Client: The target is dTDP-3-amino-3,6-dideoxy-alpha-D-galactopyranose 3-N-acetyltransferase.

Target sequence: MNNIKKTAIIKDSKVGRRTKIWEFANVYGCDIGDDCNIGSYVEVQNDVKIGHRVTISSHAFICSLVTIEDDVFVGHGVTTINDIHPPSYKRTGSKDQWKKTLIKKGAVIGSNATIFPVTIGENAIVGAGAVVTKDVSDNCVVTGNPAKIVNRKST

Starting nanobody: QVQLVESGGGLVQAGGTLKLSCAASGSIDRILRMAWYRQAPGKQRELVASILFSDTPDYADSVKGRFTISKDNAENTLYLRMNSLKPEDTAVYYCKALVEIGDDLELYWGQGTQVTVSS

Predicted structure:
């Protein structure tokens, strides 16, 4: 049994068991696994795949062609991008110009980060407010705009 | 602000059991991840086990079936129960936490606790 608030809009989507979808979320054309939390005012667009036990905090924007694997945490107001070169005359609804994003198992995406079409590795950490324009390796921490690897073993 | 304090390390014979604790204190809004790492002499620090925000445990292959990670959310305390200890498990064990403070993410490490497994 899932728990979807009355003000959320769910269309043409699979929503897993015990998944909670909070007020004013807009979710369409996508698959969402079990035991997820989809925060208020989140948009999840068509052709998104979300695994199990994922948290997507309020106001996040999950555009088409994003795959989020199990156990990922997405902070508040995170924005994903699938169109790197968006002149208005190219807005035809065709997906052939859009790029994919993969956020692997256990990654943490800090609040207000901007995620370009990249692969974010398993258990990687994206700092709050980071602008991620390149792939992030497993277990790496990145911060800043543009995001850069932070290598801190001590201190 | 935030402090991680490990305890429970020591000397134990091969095949023995130890339980490590890591207490987190300070101003913490949410703990997004807690983990145990270890560093043997002359080696790089390596992940042993983690608990994700989802409360899902994850283990390094070398410790699966022998170690159990758990968390007490009320006490902000992370545990590592280590069974069937081997000399290869000898290392300084470090607690690590990824915490949310306001809108920021911060990483904290403990000072480490020594585990020595004699043959």
């Amino acid at each position: 049994m899932n728990n979807i608030k009355k003000t959320a809009i769910i269309k043409d989507s699979k929503v897993g068991r015990r998944t909670k979808i909070w007020e004013f979320a807009n979710v369409y054309g996508c698959d969402i696994g079990d035991d997820c939390n989809i925060g208020s005012y989140v948009e999840v667009q068509n052709d998104v795949k979300i695994g199990h036990r994922v948290t997507i905090s309020s106001h996040a924007f999950i555009c088409s062609l994003v795959t989020i694997e199990d156990d990922v945490f997405v902070g508040h107001g995170v924005t994903t991008i699938n169109d790197i070169h968006p002149p208005s005359y190219k807005r035809t609804g065709s997906k052939d110009q859009w790029k994919k994003t993969l956020i692997k198992k256990g990654a943490v995406i800090g609040s207000n980060a901007t995620i370009f079409p990249v692969t974010i590795g398993e258990n990687a950490i994206v700092g709050a407010g980071a602008v991620v324009t390149k792939d992030v390796s497993d277990n790496c921490v990145v911060t800043g705009n543009p995001a850069k690897i932070v290598n801190r073993k001590s201190t | 602000q935030v402090q991680l304090v490990e305890s429970g390390g020591g000397l134990v014979q091969a095949g023995g059991t130890l339980k490590l604790s890591c207490a987190a204190s300070g101003s913490i809004d949410r703990i997004l991840r807690m983990a145990w790492y270890r560093q043997a002499p002359g080696k790089q620090r390596e992940l042993v086990a983690s608990i994700l925000f989802s409360d899902t445990p994850d283990y390094a292959d070398s410790v699966k079936g022998r170690f159990t990670i758990s968390k007490d959310n009320a006490e902000n305390t992370l545990y590592l129960r280590m069974n069937s200890l081997k000399p290869e498990d000898t290392a300084v064990y470090y607690c690590k936490a990824l915490v949310e403070i306001g809108d920021d993410l911060e990483l904290y490490w403990g000072q480490g606790t020594q585990v020595t497994v004699s043959s």

Consultant: All structures and binding outcomes here are computational estimates, and none has been measured.

Client: Numbering each chain sequentially, what does L to V at position 32 in the nanobody's CDR1 do?

Consultant: It is predicted to be very harmful. L32 rests against target F73, and with valine no reliable binding pose emerges. That contact alone does not explain so large an effect, and the starting design remains the template.

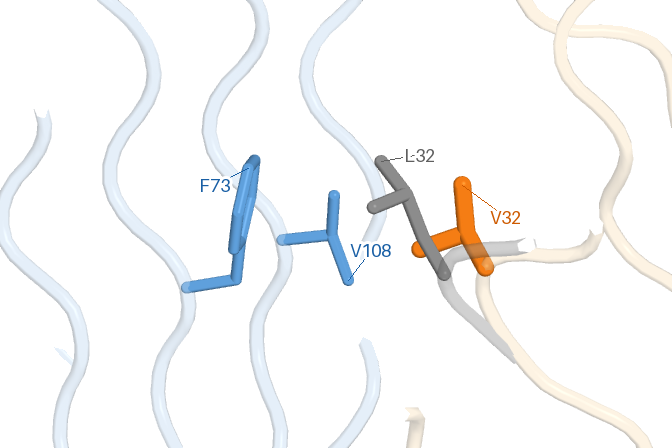
L to V at position 32 near target F73 and V108, with the old side chain gray, the new one orange and target residues blue. Here and below, any dashes link polar atoms that lie close in one sampled model; the description keeps to bonds found in a majority of the models.

Client: What about L to F at position 107, in CDR3?

Consultant: Predicted affinity increases. The leucine only grazes target I125 and V141, whereas phenylalanine packs against I125 and R152, probably because its larger ring reaches a surface leucine cannot cover. Binder S54 also settles against target D71. This variant becomes the template.

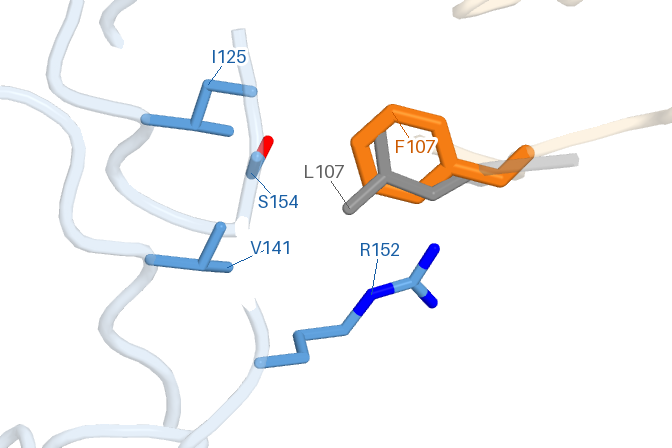
L to F at position 107, with target I125, V141 and R152.

Client: And R to L at position 33 in CDR1, with D to L at position 104 in CDR3?

Consultant: The pair is predicted to destabilize the complex severely, leaving no dependable pose. In the template, R33 hydrogen-bonds to the target backbone at G106 and N123 and lies against I125, while D104 merely brushes target A128. Leucine's side chain cannot form such bonds, so I suspect position 33, though the mutations are not separated here.

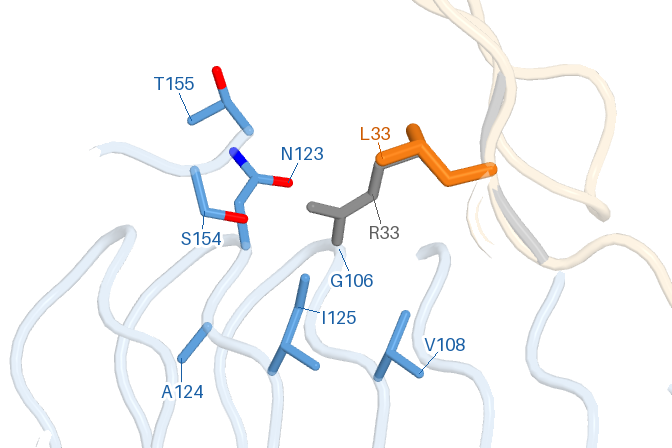
R to L at position 33, overlaid on the template's pose, with target G106, N123 and I125.

Client: How does L to I at position 32 fare?

Consultant: It is far superior by the score. Isoleucine keeps the contact with target F73 and adds V108, so its shape seems to suit this hydrophobic patch better. Binder F53 also gains packing against target D71 and V72, although S54 gives up its packing on D71. I32 goes into the template.

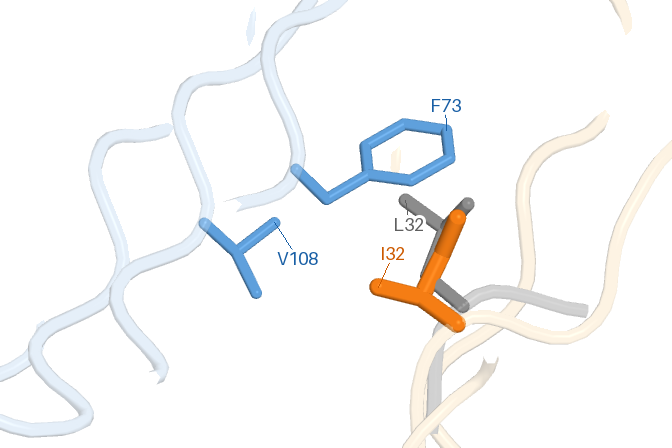
L to I at position 32, with target F73 and V108.

Client: What happens with E to S at position 100, in CDR3?

Consultant: Predicted affinity decreases sharply. E100 only skims target F73, H76 and S111, and serine makes no lasting contact. However, binder R30 also loses its hydrogen bonds to target S57 and H76. The glutamate may help hold that arginine in position, so it stays.

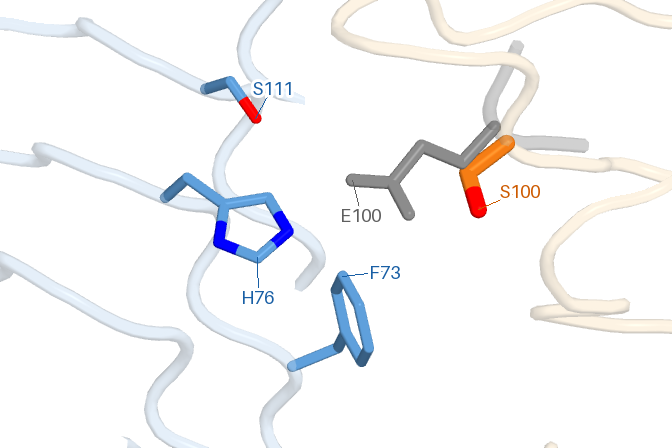
E to S at position 100, with target F73, H76 and S111.

Client: And L to R at position 98, in the same loop?

Consultant: This is predicted to be very harmful. L98 sits against target V108 and I125, and the arginine variant has no convincing pose. A long, charged side chain is probably hard to accommodate against these nonpolar residues.

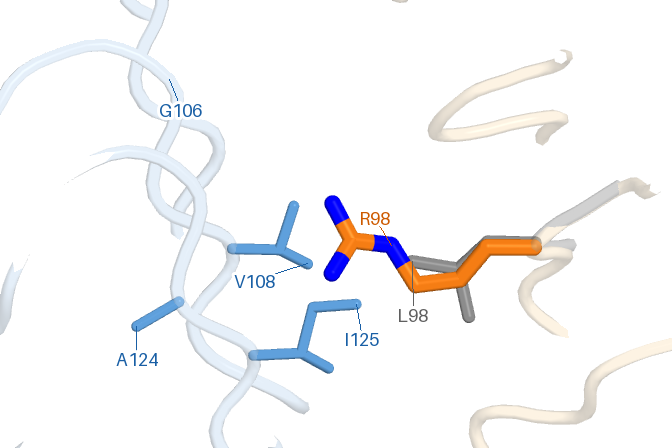
L to R at position 98, overlaid on the template's pose, with target V108 and I125.

Client: Suppose we combine L to V at position 52, in CDR2, with F to Y at position 107?

Consultant: The variant is far inferior by the score, and its placement is uncertain. In the template, L52 leans on target D71, and F107 on target I125, V141 and T155. Valine shortens the reach at 52, while tyrosine brings a hydroxyl to a largely nonpolar surface. Either could be responsible, and neither is kept.

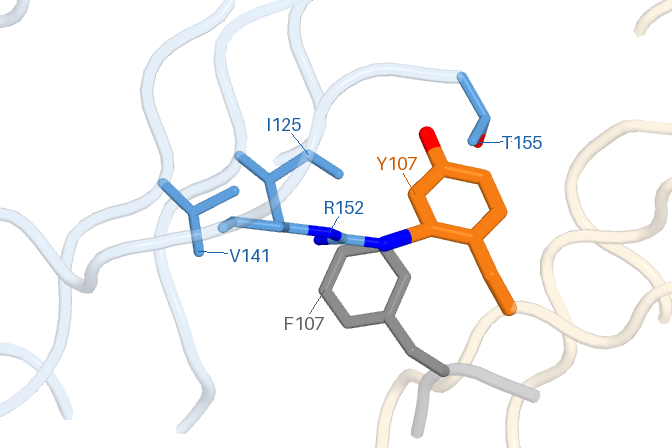
F to Y at position 107, with target I125, V141 and T155.

Client: What does D to S at position 104 do?

Consultant: It is predicted to be harmless, with no clear gain. Serine, like aspartate, makes only glancing contact with target A128, so the charge here seems to matter little. The template keeps D104.

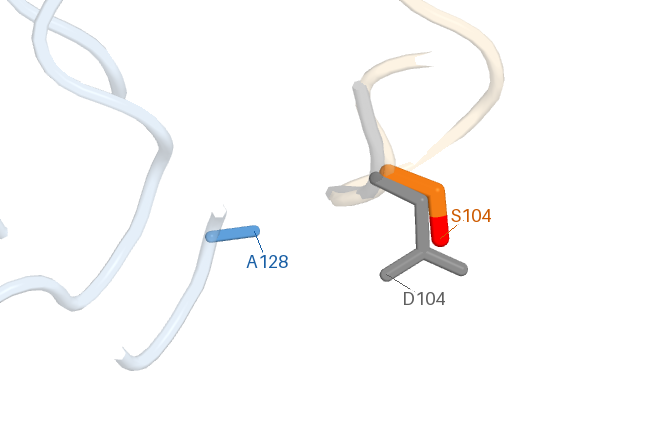
D to S at position 104, with target A128.

Client: How about P to T at position 57 in CDR2, with D to F at position 103 in CDR3?

Consultant: Together they are predicted to stabilize the complex. Neither residue at binder position 57 stays in touch with the target. D103 packs against target S111, and phenylalanine extends this to H76, whose ring is a plausible partner for an aromatic side chain. That suggests a role for F103, but replacing proline could also alter CDR2. Both mutations enter the template.

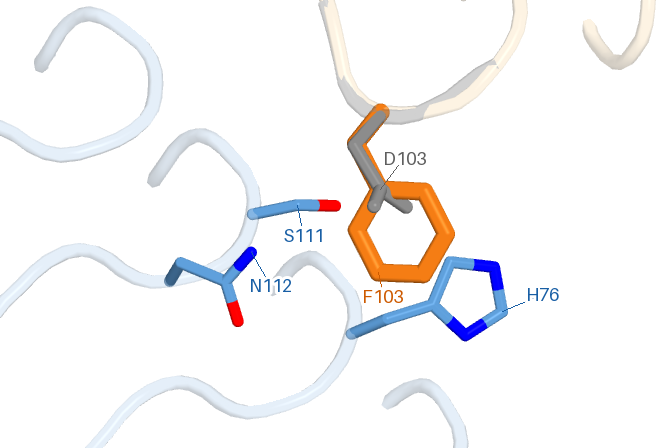
D to F at position 103, with target H76, S111 and N112.

Client: Then S to D at position 54 in CDR2, with F to E at position 103?

Consultant: Predicted affinity decreases steeply, and no trustworthy pose remains. S54 packs against target R53 and hydrogen-bonds to D71, so aspartate would put one negative charge beside another. Glutamate also removes the ring lying against target H76 and S111. I cannot divide the blame between them.

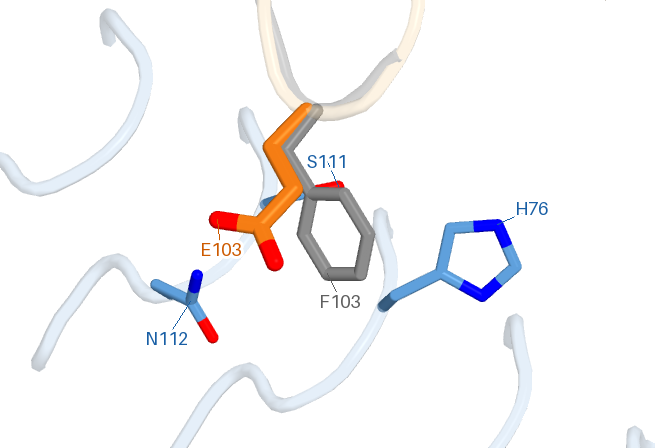
F to E at position 103, overlaid on the template's pose, with target H76 and S111.

Client: What about I to V at position 32?

Consultant: Predicted affinity is essentially unchanged. Valine touches target F73 and V108 just as isoleucine does, and the template keeps I32. Yet valine was very harmful in the starting design. The mutations adopted since at 57, 103 and 107 may make the interface more forgiving, so a residue's value appears to depend on its background.

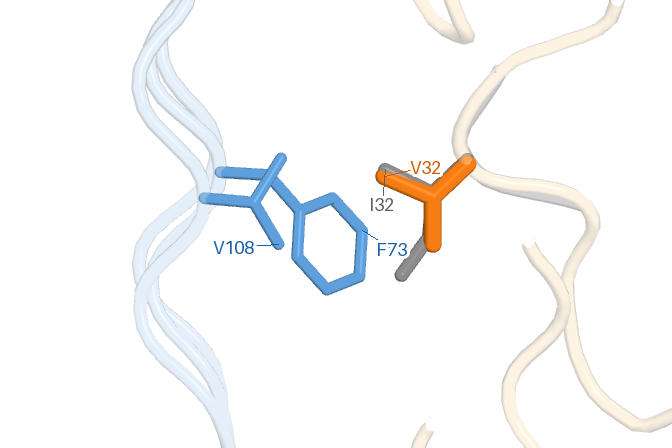
I to V at position 32, with target F73 and V108.

Client: And S to M at position 54?

Consultant: That is predicted to destabilize the complex greatly. Methionine still lies against target R53 but loses the hydrogen bond to D71, and binder F53 no longer packs on target D71 and V72. The small hydroxyl side chain seems to secure this loop while leaving its neighbor room to sit close.

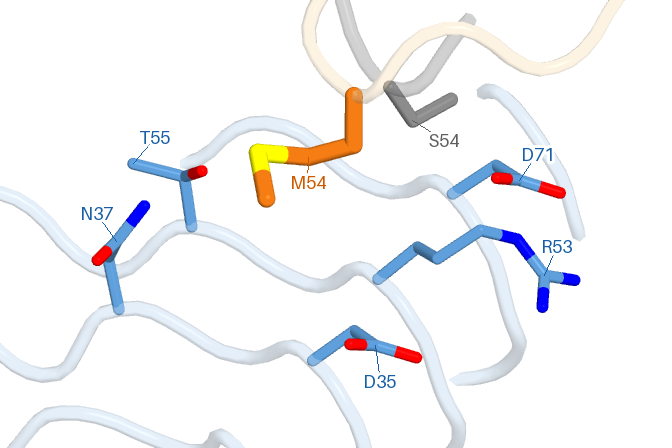
S to M at position 54, with target R53, T55 and D71.

Client: How does R to T at position 30 in CDR1 fare alongside F to V at position 103?

Consultant: The combination is inferior by the score. Threonine keeps the packing on target F73 but lacks arginine's hydrogen bonds to S57 and H76. Valine still meets target S111 but no longer H76. Both shorter side chains withdraw from that histidine, and either may contribute to the decline.

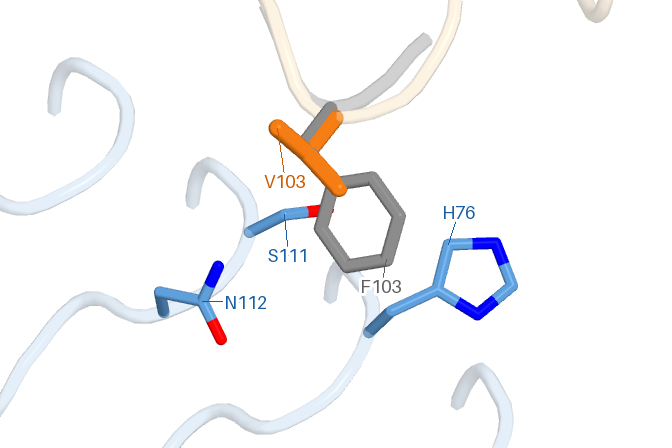
F to V at position 103, with target H76 and S111.

Client: What if R to T at position 30 comes with L to D at position 52?

Consultant: This is predicted to be very harmful, with no credible pose. Besides giving up R30's hydrogen bonds, it places a carboxylate where L52 meets target D71. The previous variant held a pose with T30, so repulsion at 52 is a reasonable suspect, though that mutation never appears alone.

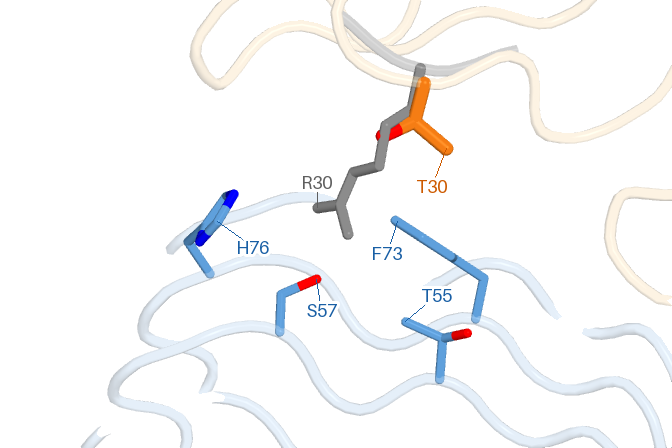
R to T at position 30, with target S57, F73 and H76.

Client: And F to S at position 53, with S to A at position 54, both in CDR2?

Consultant: Predicted affinity decreases drastically. Binder F53 spreads over target T55, D71, V72 and F73, a surface serine is too small to cover, while alanine lacks the hydroxyl S54 offers to D71. The variant has no well-defined pose, and either loss could account for that.

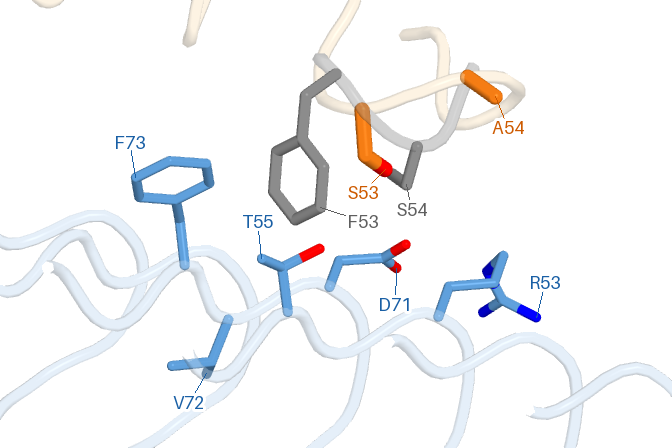
F to S at position 53 and S to A at position 54, overlaid on the template's pose, with target R53, T55, D71, V72 and F73.

Client: What does R to Y at position 30 do?

Consultant: It is predicted to be harmful. Tyrosine preserves the packing against target F73, but the hydrogen bonds to S57 and H76 disappear. Bulk evidently does not replace arginine's flexible reach and hydrogen-bonding tip.

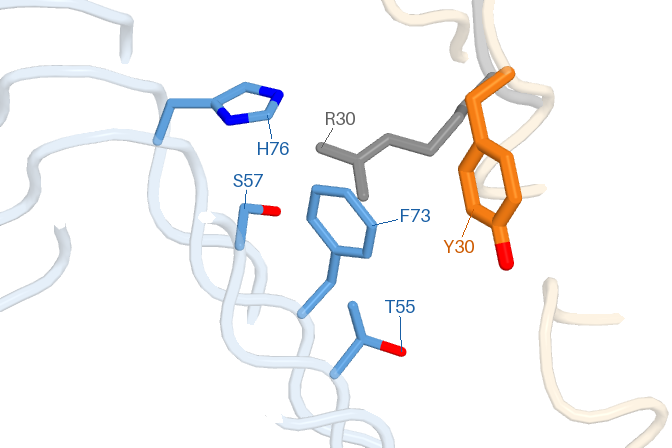
R to Y at position 30, with target S57, F73 and H76.

Client: And R to A at position 33?

Consultant: It is far inferior by the score. R33 bonds to the target backbone at G106 and N123 and packs against N123 and I125. Alanine makes no persistent contact, and the nanobody adopts a different pose. This single mutation supports the idea that R33 anchors the binding orientation.

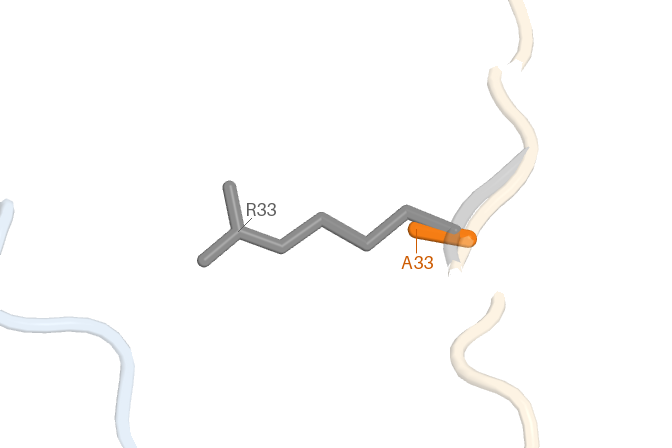
R to A at position 33, with the template overlaid on the variant's pose and no target residue near enough to draw.

Client: Which design is best overall?

Consultant: The template carrying L to I at position 32, P to T at 57, D to F at 103 and L to F at 107. Its predicted affinity is far above the starting design's, and its interface is modelled with confidence.

Final sequence: QVQLVESGGGLVQAGGTLKLSCAASGSIDRIIRMAWYRQAPGKQRELVASILFSDTTDYADSVKGRFTISKDNAENTLYLRMNSLKPEDTAVYYCKALVEIGFDLEFYWGQGTQVTVSS

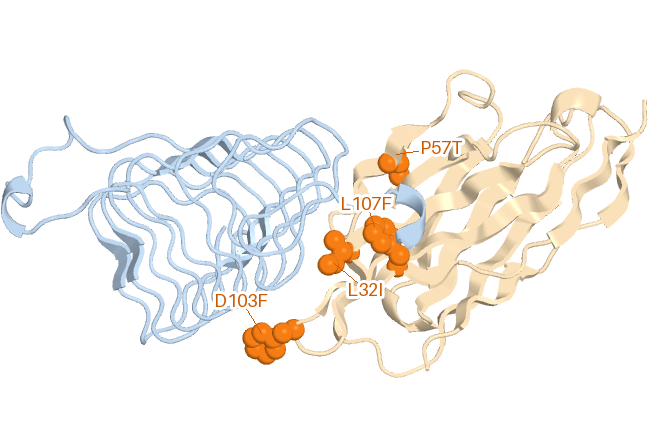
The whole final complex, with the target pale blue, the binder pale orange and side chains that differ from the start as orange spheres.

Client: So what does this target want from a binder?

Consultant: The predictions favor hydrophobic packing framed by specific hydrogen bonds. Target F73, V108 and I125 are best covered by a branched aliphatic residue at binder position 32, leucine at 98 and phenylalanine at 53 and 107. Binder L105 adds packing on target V108 and G110, and F103 on H76 and S111.

On the polar side, they favor arginine at 33 for the target backbone and at 30 for target S57 and H76, apparently supported by binder E100. Around target R53 and D71, the best design uses small hydroxyl residues, S54 and T56, with L52 alongside.

They argue against replacing either arginine, putting a charge at 98 or adding bulk at 54 and, less certainly, against acidic residues facing target D71. Position 104 looks more tolerant, at least of serine.